The target was an AB hydrolase-1 domain-containing protein from Mycobacteriaceae, possibly a single domain of it.

Target sequence: MTGRPTEERVQSFLDTMAMPTKRRLLRQEPWQPIMQQFICGAIGFSLALSNPRPNPWPLRSDCDLQRLSSARVPVLTIIGRAESLVDGPKTATRLRQQLPEARVELVDDANHMVFIDQTEIVEKLLAEFLQ

Starting minibinder: MEVEVIDVRDDGDVTSARFRLRGRHEWVVDIILDGLGIIHVVRLEPSDDETEEERREYAREIVRLAAALALRRR

This is the structural model for those sequences.
Amino acid sequence: MTGRPTEERVQSFLDTMAMPTKRRLLRQEPWQPIMQQFICGAIGFSLALSNPRPNPWPLRSDCDLQRLSSARVPVLTIIGRAESLVDGPKTATRLRQQLPEARVELVDDANHMVFIDQTEIVEKLLAEFLQ
Amino acid sequence: MEVEVIDVRDDGDVTSARFRLRGRHEWVVDIILDGLGIIHVVRLEPSDDETEEERREYAREIVRLAAALALRRR
């Protein structure tokens, strides 16, 4: 056993976050470049989005959940029912309590990579939300 | 469609990115990756006369941006 991640091992990890029937999509456009960016980071390289940037605002957590709740802006939260990193249904319930103004959608037949597992369903939810 | 990254914030737990999407209309959205790895989409500046096809085009771009953000490492 090598003890270091290889590209194959990192790809195998990524596969566990998608539905089995959708894993081939991770190797195809438009997703393959995004997967490659993650693989490069796992083997010691970082892309620009992984570097912290100076915060130009007063360092308040403008992007945290408390600000979202206080601002009362339209929020769409999307969770896969088959999420492997957390309990999807329980997390949806908790988020509905923490973000009462948010629309929380629990998507069937979707894992962590819900935007890839169920791309058409998610696009439809976003299009409806953005009306 | 043009996509501009207006701002990216990362406090070690929550990451957010603000994007400006320009087609025939202009939208500003925040895409947020919380500490549990869940994506939230926030619409900050709506437009009111886009067609359904335009909304689907914007939705497709948001999907691509959200997928990229969800895999960001710290």
């Amino acid at each position: 056993m090598t003890g270091r991640p290889t590209e194959e091992r990192v790809q195998s990890f990524l596969d566990t976050m998608a539905m089995p029937t959708k894993r081939r999509l991770l190797r195809q456009e438009p997703w393959q470049p995004i997967m490659q960016q993650f693989i490069c980071g796992a083997i010691g390289f970082s892309l620009a989005l992984s570097n912290p940037r100076p915060n130009p605002w007063p360092l308040r957590s403008d992007c945290d959940l408390q600000r979202l709740s206080s601002a009362r802006v339209p929020v769409l939260t999307i969770i896969g029912r088959a999420e492997s990193l957390v309990d999807g249904p329980k997390t949806a319930t908790r988020l509905r309590q923490q973000l009462p103004e948010a629309r929380v959608e629990l998507v069937d037949d979707a894992n962590h990579m819900v935007f890839i597992d169920q791309t058409e369903i998610v696009e439809k939810l976003l299009a409806e939300f953005l009306q | 469609m043009e996509v501009e990254v207006i701002d990216v914030r990362d406090d070690g737990d929550v990451t957010s990115a603000r994007f400006r999407l320009r087609g025939r209309h202009e939208w500003v959205v925040d895409i947020i990756l919380d500490g549990l790895g869940i994506i939230h989409v926030v619409r900050l500046e709506p437009s009111d006369d886009e067609t359904e096809e335009e909304r689907r085009e914007y939705a497709r771009e948001i999907v691509r941006l959200a997928a990229a953000l969800a895999l960001r490492r710290r």

All structures and binding outcomes here came from computed predictions, not measurements.

## Variant 1: positions 37, 62 and 63

Serine in place of Gly37, valine in place of Ile62 and tyrosine in place of Val63 were predicted to make the binder far looser than the baseline, initially the starting design. No reliable pose emerged. In the binder's helix, Ile62 had rested on target Leu126 and Leu130, and Val63 on target Trp31, Phe115 and Glu123. Tyrosine may have been too bulky, though no change was isolated.

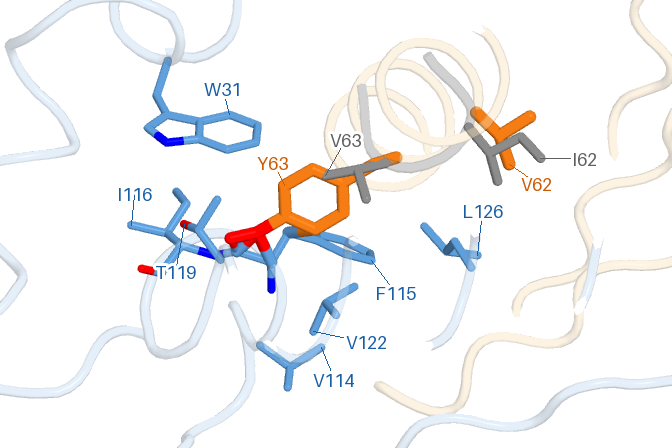
Binder Tyr63 and Val62 near target Trp31, Phe115 and Leu126, with old side chains gray, new ones orange and target residues blue. Here and below, any dashes link polar atoms that lie close in one sampled model; only those that persist from model to model count as bonds in the text.

## Variant 2: positions 16, 41 and 64

With aspartate in place of Ser16, glycine in place of Val41 and histidine in place of Arg64, we saw far looser predicted binding and no dependable pose. Binder Val41 had paired backbones with target Leu76 and packed against Leu126. Glycine, flexible and lacking a side chain, plausibly contributed by destabilizing that strand.

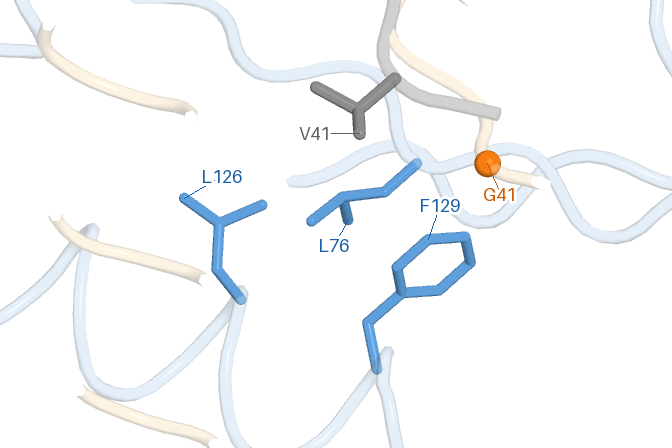
Glycine in place of Val41, overlaid on the earlier pose, near target Leu76, Leu126 and Phe129.

## Variant 3: position 38

Proline in place of Ile38 was examined. Predicted binding was essentially unaffected. The ring kept the contact with target Ile79 and added Thr91 and Leu95, while binder Ala68 left target Ile34. Gains and losses may have balanced, and the baseline stayed.

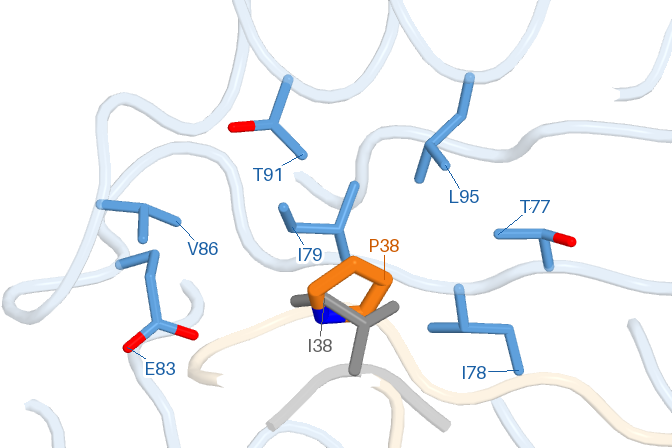
Proline in place of Ile38, near target Ile79, Thr91 and Leu95.

## Variant 4: position 74

Alanine in place of Arg74 made the binder tighter than the baseline in the prediction. The terminal arginine had no stable partner, whereas alanine met target Phe13, and binder Ala70 gained a backbone hydrogen bond to target His112. A small nonpolar residue probably settled more easily beside the aromatic ring. This became the baseline.

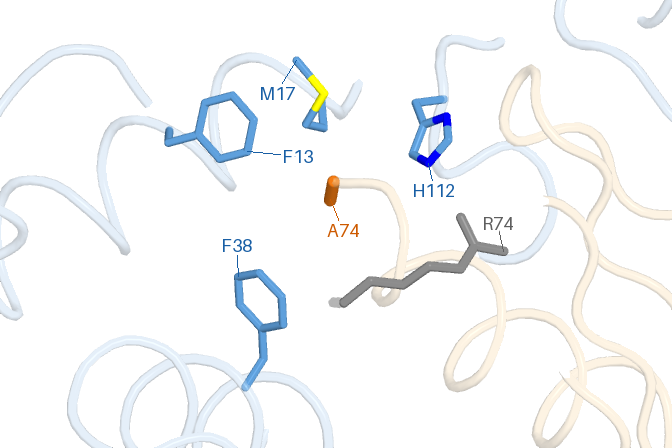
Alanine in place of Arg74, with the old binder overlaid on the new pose, near target Phe13 and His112.

## Variant 5: positions 58, 70 and 71

Introducing arginine in place of Tyr58, glycine in place of Ala70 and alanine in place of Leu71 gave looser predicted binding. Binder Arg58 packed against target Leu130, but Gly70 lost the hydrogen bond to target His112, and Ala71 kept target Phe38 while losing Met35. Trimming the helix may have cost both hydrophobic contact and rigidity.

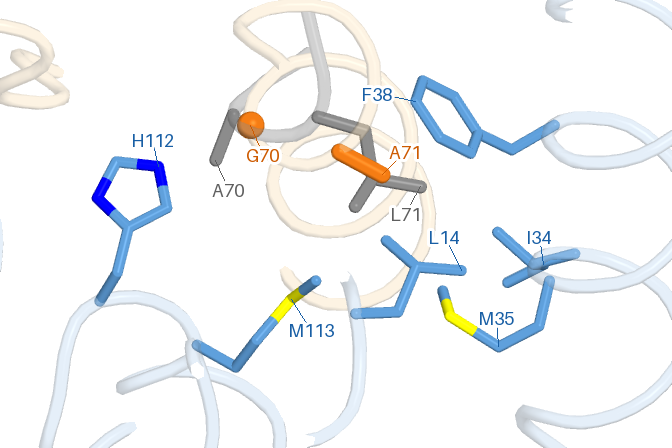
Binder Ala71 and Gly70 near target Met35, Phe38 and His112.

## Variant 6: position 39

Next came aspartate in place of Ile39. Predicted binding was greatly diminished, with no trustworthy pose. Isoleucine had paired backbones with target Ile78 and leaned on Phe115. Aspartate forms strands poorly and is costly to bury, which probably explained the loss.

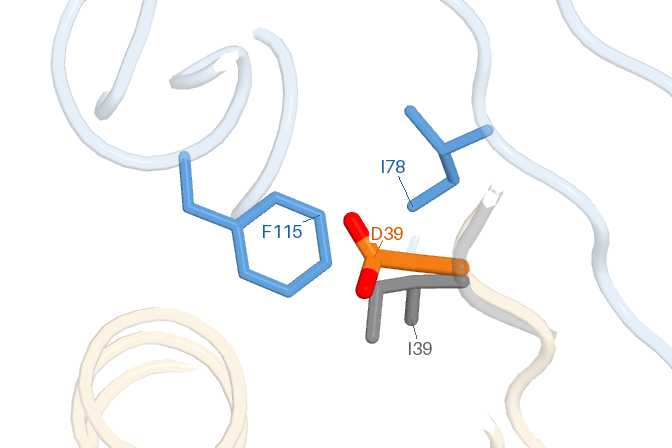
Aspartate in place of Ile39, near target Ile78 and Phe115.

## Variant 7: position 71

Phenylalanine in place of Leu71 left the modelled binder neither tighter nor looser. Beyond target Met35 and Phe38, the ring reached Leu14, Met17, Ile34 and Met113. However, the binder's helix lost its hold on target His112 and Ile116, perhaps cancelling the gain. The change was not kept.

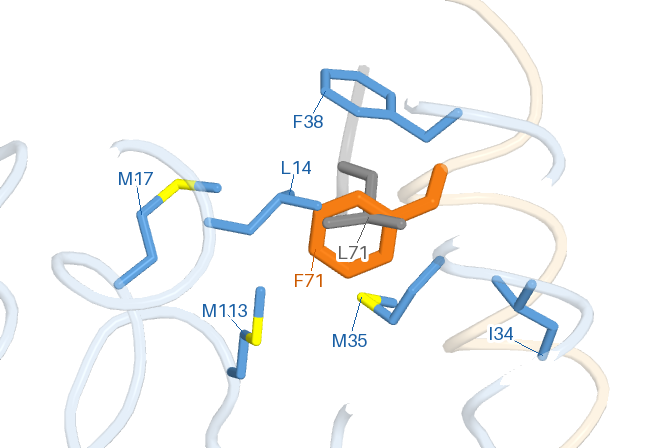
Phenylalanine in place of Leu71, among target Leu14, Met17, Met35 and Phe38.

## Variant 8: position 63

With leucine in place of Val63, we saw looser predicted binding. Leucine kept valine's partners and added target Thr119 and Val122, but the pose shifted and binder Ile32 left target Leu68. As with tyrosine earlier, the site seemed to lack room for more than valine.

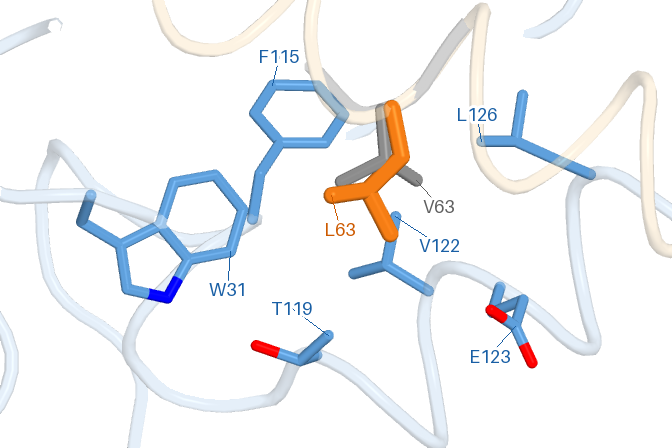
Leucine in place of Val63, near target Trp31, Phe115, Thr119 and Val122.

## Variant 9: positions 34, 36 and 59

Glutamine in place of Asp34, arginine in place of Leu36 and leucine in place of Ala59 were examined together. Computed binding was sharply diminished. Binder Gln34 met target Leu65, and Arg36 traded target Val86 for Leu85 and His112. Binder Leu59 and Arg60 both lost target Glu123, suggesting that added bulk disturbed the helix's fit.

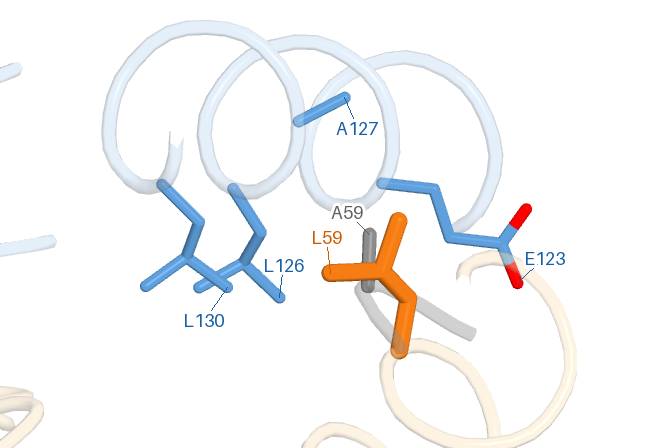
Leucine in place of Ala59, near target Glu123, Leu126 and Ala127.

## Variant 10: positions 17, 58 and 68

Leucine in place of Ala17, arginine in place of Tyr58 and phenylalanine in place of Ala68 were predicted to make a looser binder. Binder Leu17 found no lasting partner, Arg58 again met target Leu130, and Phe68 lay against target Ile34 and Gln37. These contacts did not explain the decline.

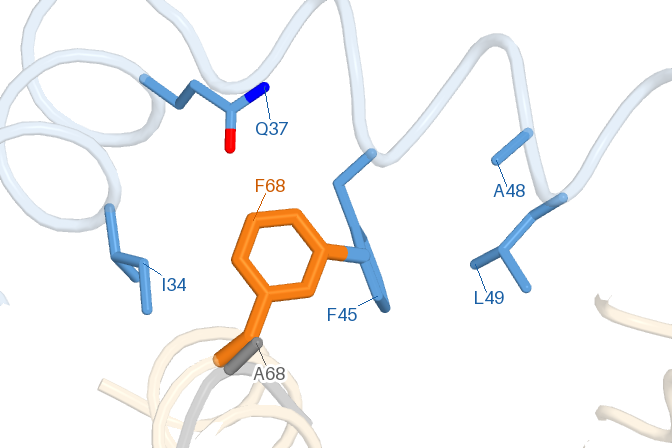
Phenylalanine in place of Ala68, near target Ile34 and Gln37.

## Variant 11: positions 34, 42 and 60

Introducing glutamate in place of Asp34, isoleucine in place of Val42 and tyrosine in place of Arg60 gave much looser predicted binding, without a credible pose. Binder Val42 had packed against target Val73, and Arg60 against target Glu123. Losing a positive charge beside that glutamate was one possible cause.

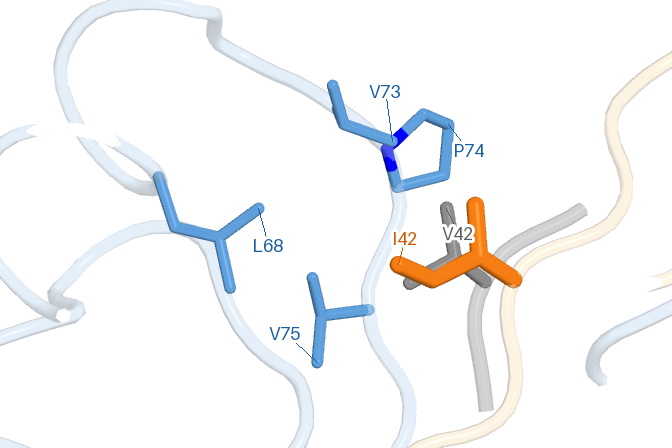
Isoleucine in place of Val42, near target Leu68, Val73 and Val75.

## Variant 12: positions 5, 38 and 70

This variant carried phenylalanine in place of Val5, tryptophan in place of Ile38 and valine in place of Ala70. Modelled binding was greatly diminished. Binder Phe5 made no stable contact, and Trp38 spread from target Ile79 to Val86 and Thr91. Binder Val70 exchanged the hydrogen bond to target His112 for contact with Phe115. Either larger interface residue might have disturbed the fit.

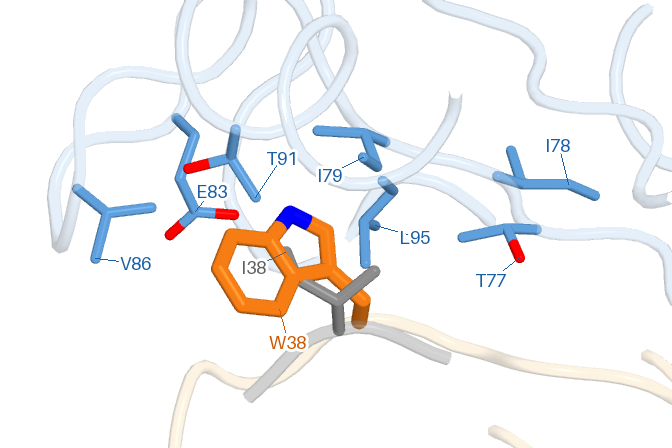
Tryptophan in place of Ile38, near target Ile79, Val86 and Thr91.

## Variant 13: positions 9, 11 and 34

Glutamate in place of each of Arg9, Asp11 and Asp34 was predicted to make the binder far looser. Binder Arg9's unfavorable approach to target Arg67 disappeared, and Glu34 formed a salt bridge with target Arg94. Yet the pose moved and binder Ile38 left target Ile79. Better charge pairing apparently could not offset lost packing.

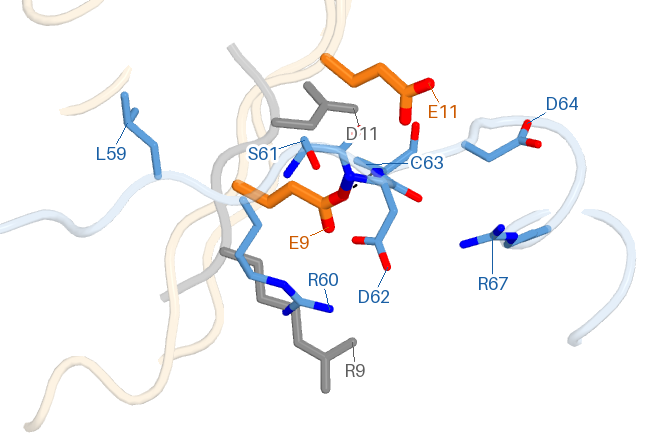
Binder Glu9 and Glu11 near target Arg60, Ser61 and Arg67.

## Variant 14: position 67

With glutamine in place of Ala67, we saw far looser predicted binding. Glutamine kept target Trp31 and Ile116 and hydrogen-bonded to the backbone of Phe115. But the binder shifted, its Val63 and Arg64 leaving target Trp31 and its Ala70 losing target His112. The longer side chain probably pushed the helix out of position.

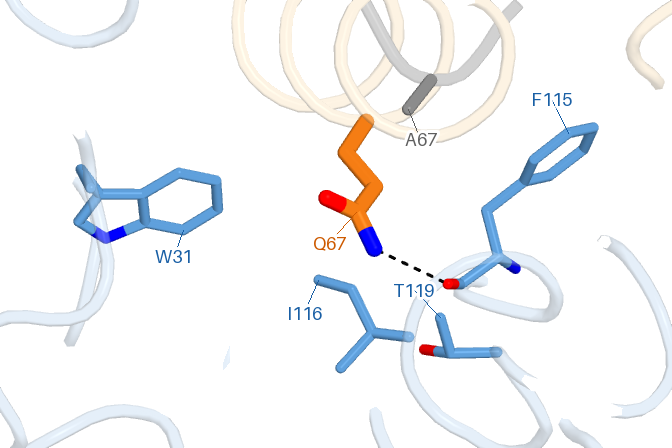
Glutamine in place of Ala67, near target Trp31, Phe115 and Ile116.

## Variant 15: positions 36, 45 and 46

Serine in place of Leu36, aspartate in place of Glu45 and arginine in place of Pro46 were examined. Predicted binding was enhanced. Binder Ser36 only grazed target Val86, where leucine had packed, Asp45 remained without a partner, and Arg46 brushed target Gln131. The contacts offered no clear explanation, and all three changes entered the baseline.

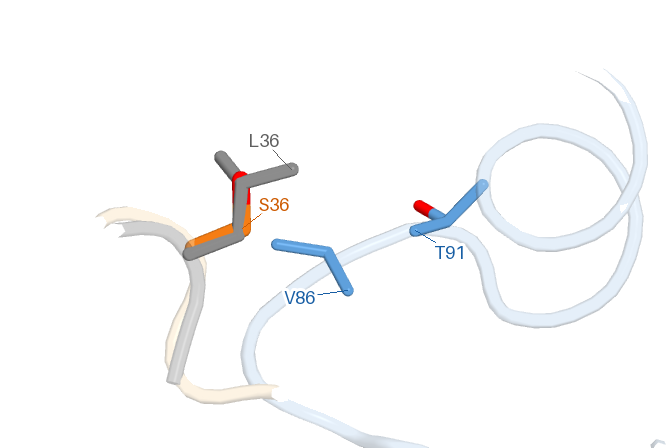
Serine in place of Leu36, near target Val86 and Thr91.

## Variant 16: positions 7, 37 and 74

Leucine in place of Asp7, alanine in place of Gly37 and valine in place of Ala74 made the modelled binder much looser. Binder Leu7 met target Ser61, Ala37 paired with target Ile78, and Val74 pressed on target Phe13, Met17 and Phe38. The pose shifted, however, separating binder Ile62 from target Leu130. The added bulk perhaps came at the expense of overall fit.

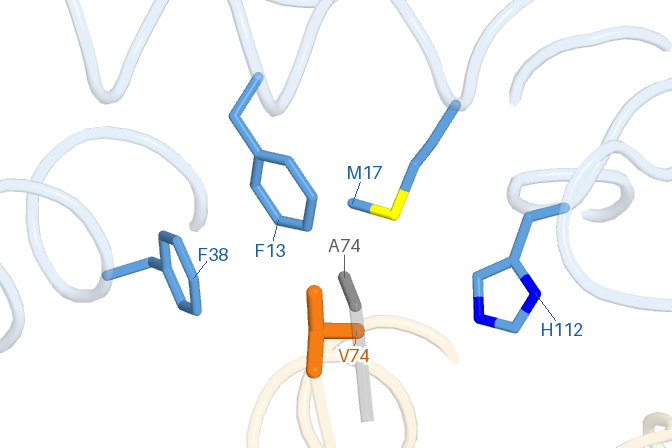
Valine in place of Ala74, near target Phe13, Met17 and Phe38.

## Variant 17: positions 43, 50 and 73

Introducing serine in place of Arg43, methionine in place of Glu50 and lysine in place of Arg73 gave steady predicted binding despite a shifted pose. Binder Ser43 lost target Leu130 but kept Phe129 and the backbone bond to Pro74, which may have mattered more. The other two residues remained peripheral, and the baseline stood.

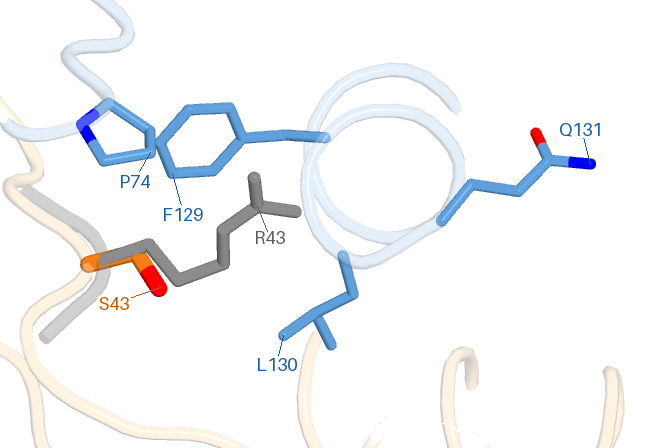
Serine in place of Arg43, near target Pro74, Phe129 and Leu130.

## Variant 18: positions 55, 56 and 67

Histidine in place of Arg55, phenylalanine in place of Arg56 and tryptophan in place of Ala67 came next. Computed binding was sharply diminished. The first two gained packing around target Ala127, while Trp67 traded target Trp31 for Phe38 and Phe115. The pose moved and binder Val63 lost target Trp31, echoing the suspected crowding by glutamine.

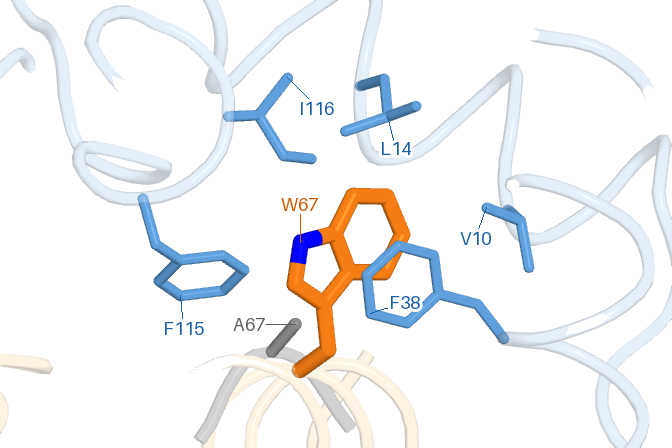
Tryptophan in place of Ala67, with the old binder overlaid on the new pose, near target Phe38, Phe115 and Ile116.

## Variant 19: positions 9, 66 and 67

Lysine in place of Arg9, tyrosine in place of Ala66 and glycine in place of Ala67 were predicted to make a far looser binder. Binder Lys9 met target Trp57, and Gly67 lost target Trp31 and Ile116. Binder Tyr66 hydrogen-bonded to the backbone of target Ile78, while Ile39 lost both Ile78 and Phe115. Tyrosine may have displaced the strand.

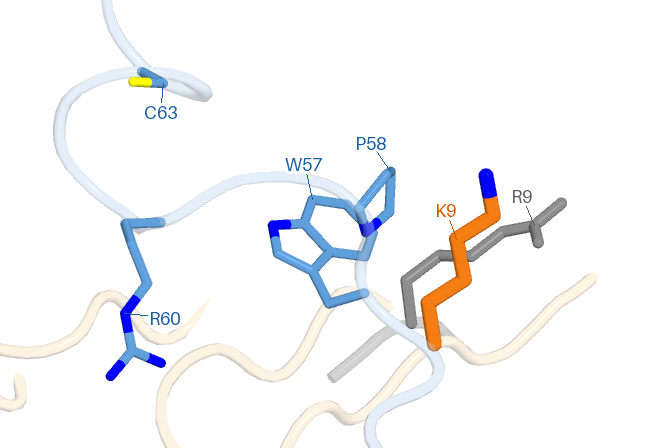
Lysine in place of Arg9, near target Trp57 and Arg60.

## What the target wanted

The best design by prediction was variant 15, carrying Ser36, Asp45, Arg46 and Ala74.

Final sequence: MEVEVIDVRDDGDVTSARFRLRGRHEWVVDIILDGSGIIHVVRLDRSDDETEEERREYAREIVRLAAALALRRA

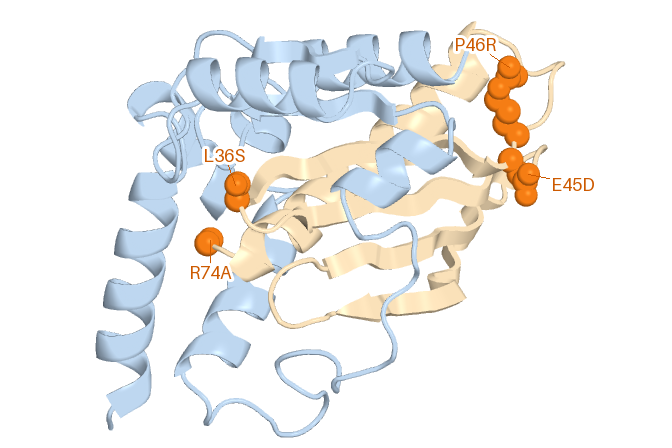
The final complex, with the target pale blue, the binder pale orange and side chains differing from the start as orange spheres.

The predictions favored a binder strand pairing through positions 39, 41 and 43 with target Ile78, Leu76 and Pro74. Branched hydrophobic residues suited 39 and, less certainly, 41, whereas 38 tolerated proline and 43 serine.

Along the binder's helix, they favored valine at 63 and alanine at 67, against target Trp31, Phe115 and Ile116. Evidence from combined changes also supported alanine at 59, 66 and 70. Leucine or phenylalanine at 71 suited the hydrophobic patch around target Met35 and Phe38, and alanine was preferred to arginine at 74.

The changes to avoid were a negative charge at 39, extra bulk at 63 or 67, and probably glycine within the contacting strand or helix. New contacts repeatedly failed to improve predicted binding when existing ones were lost.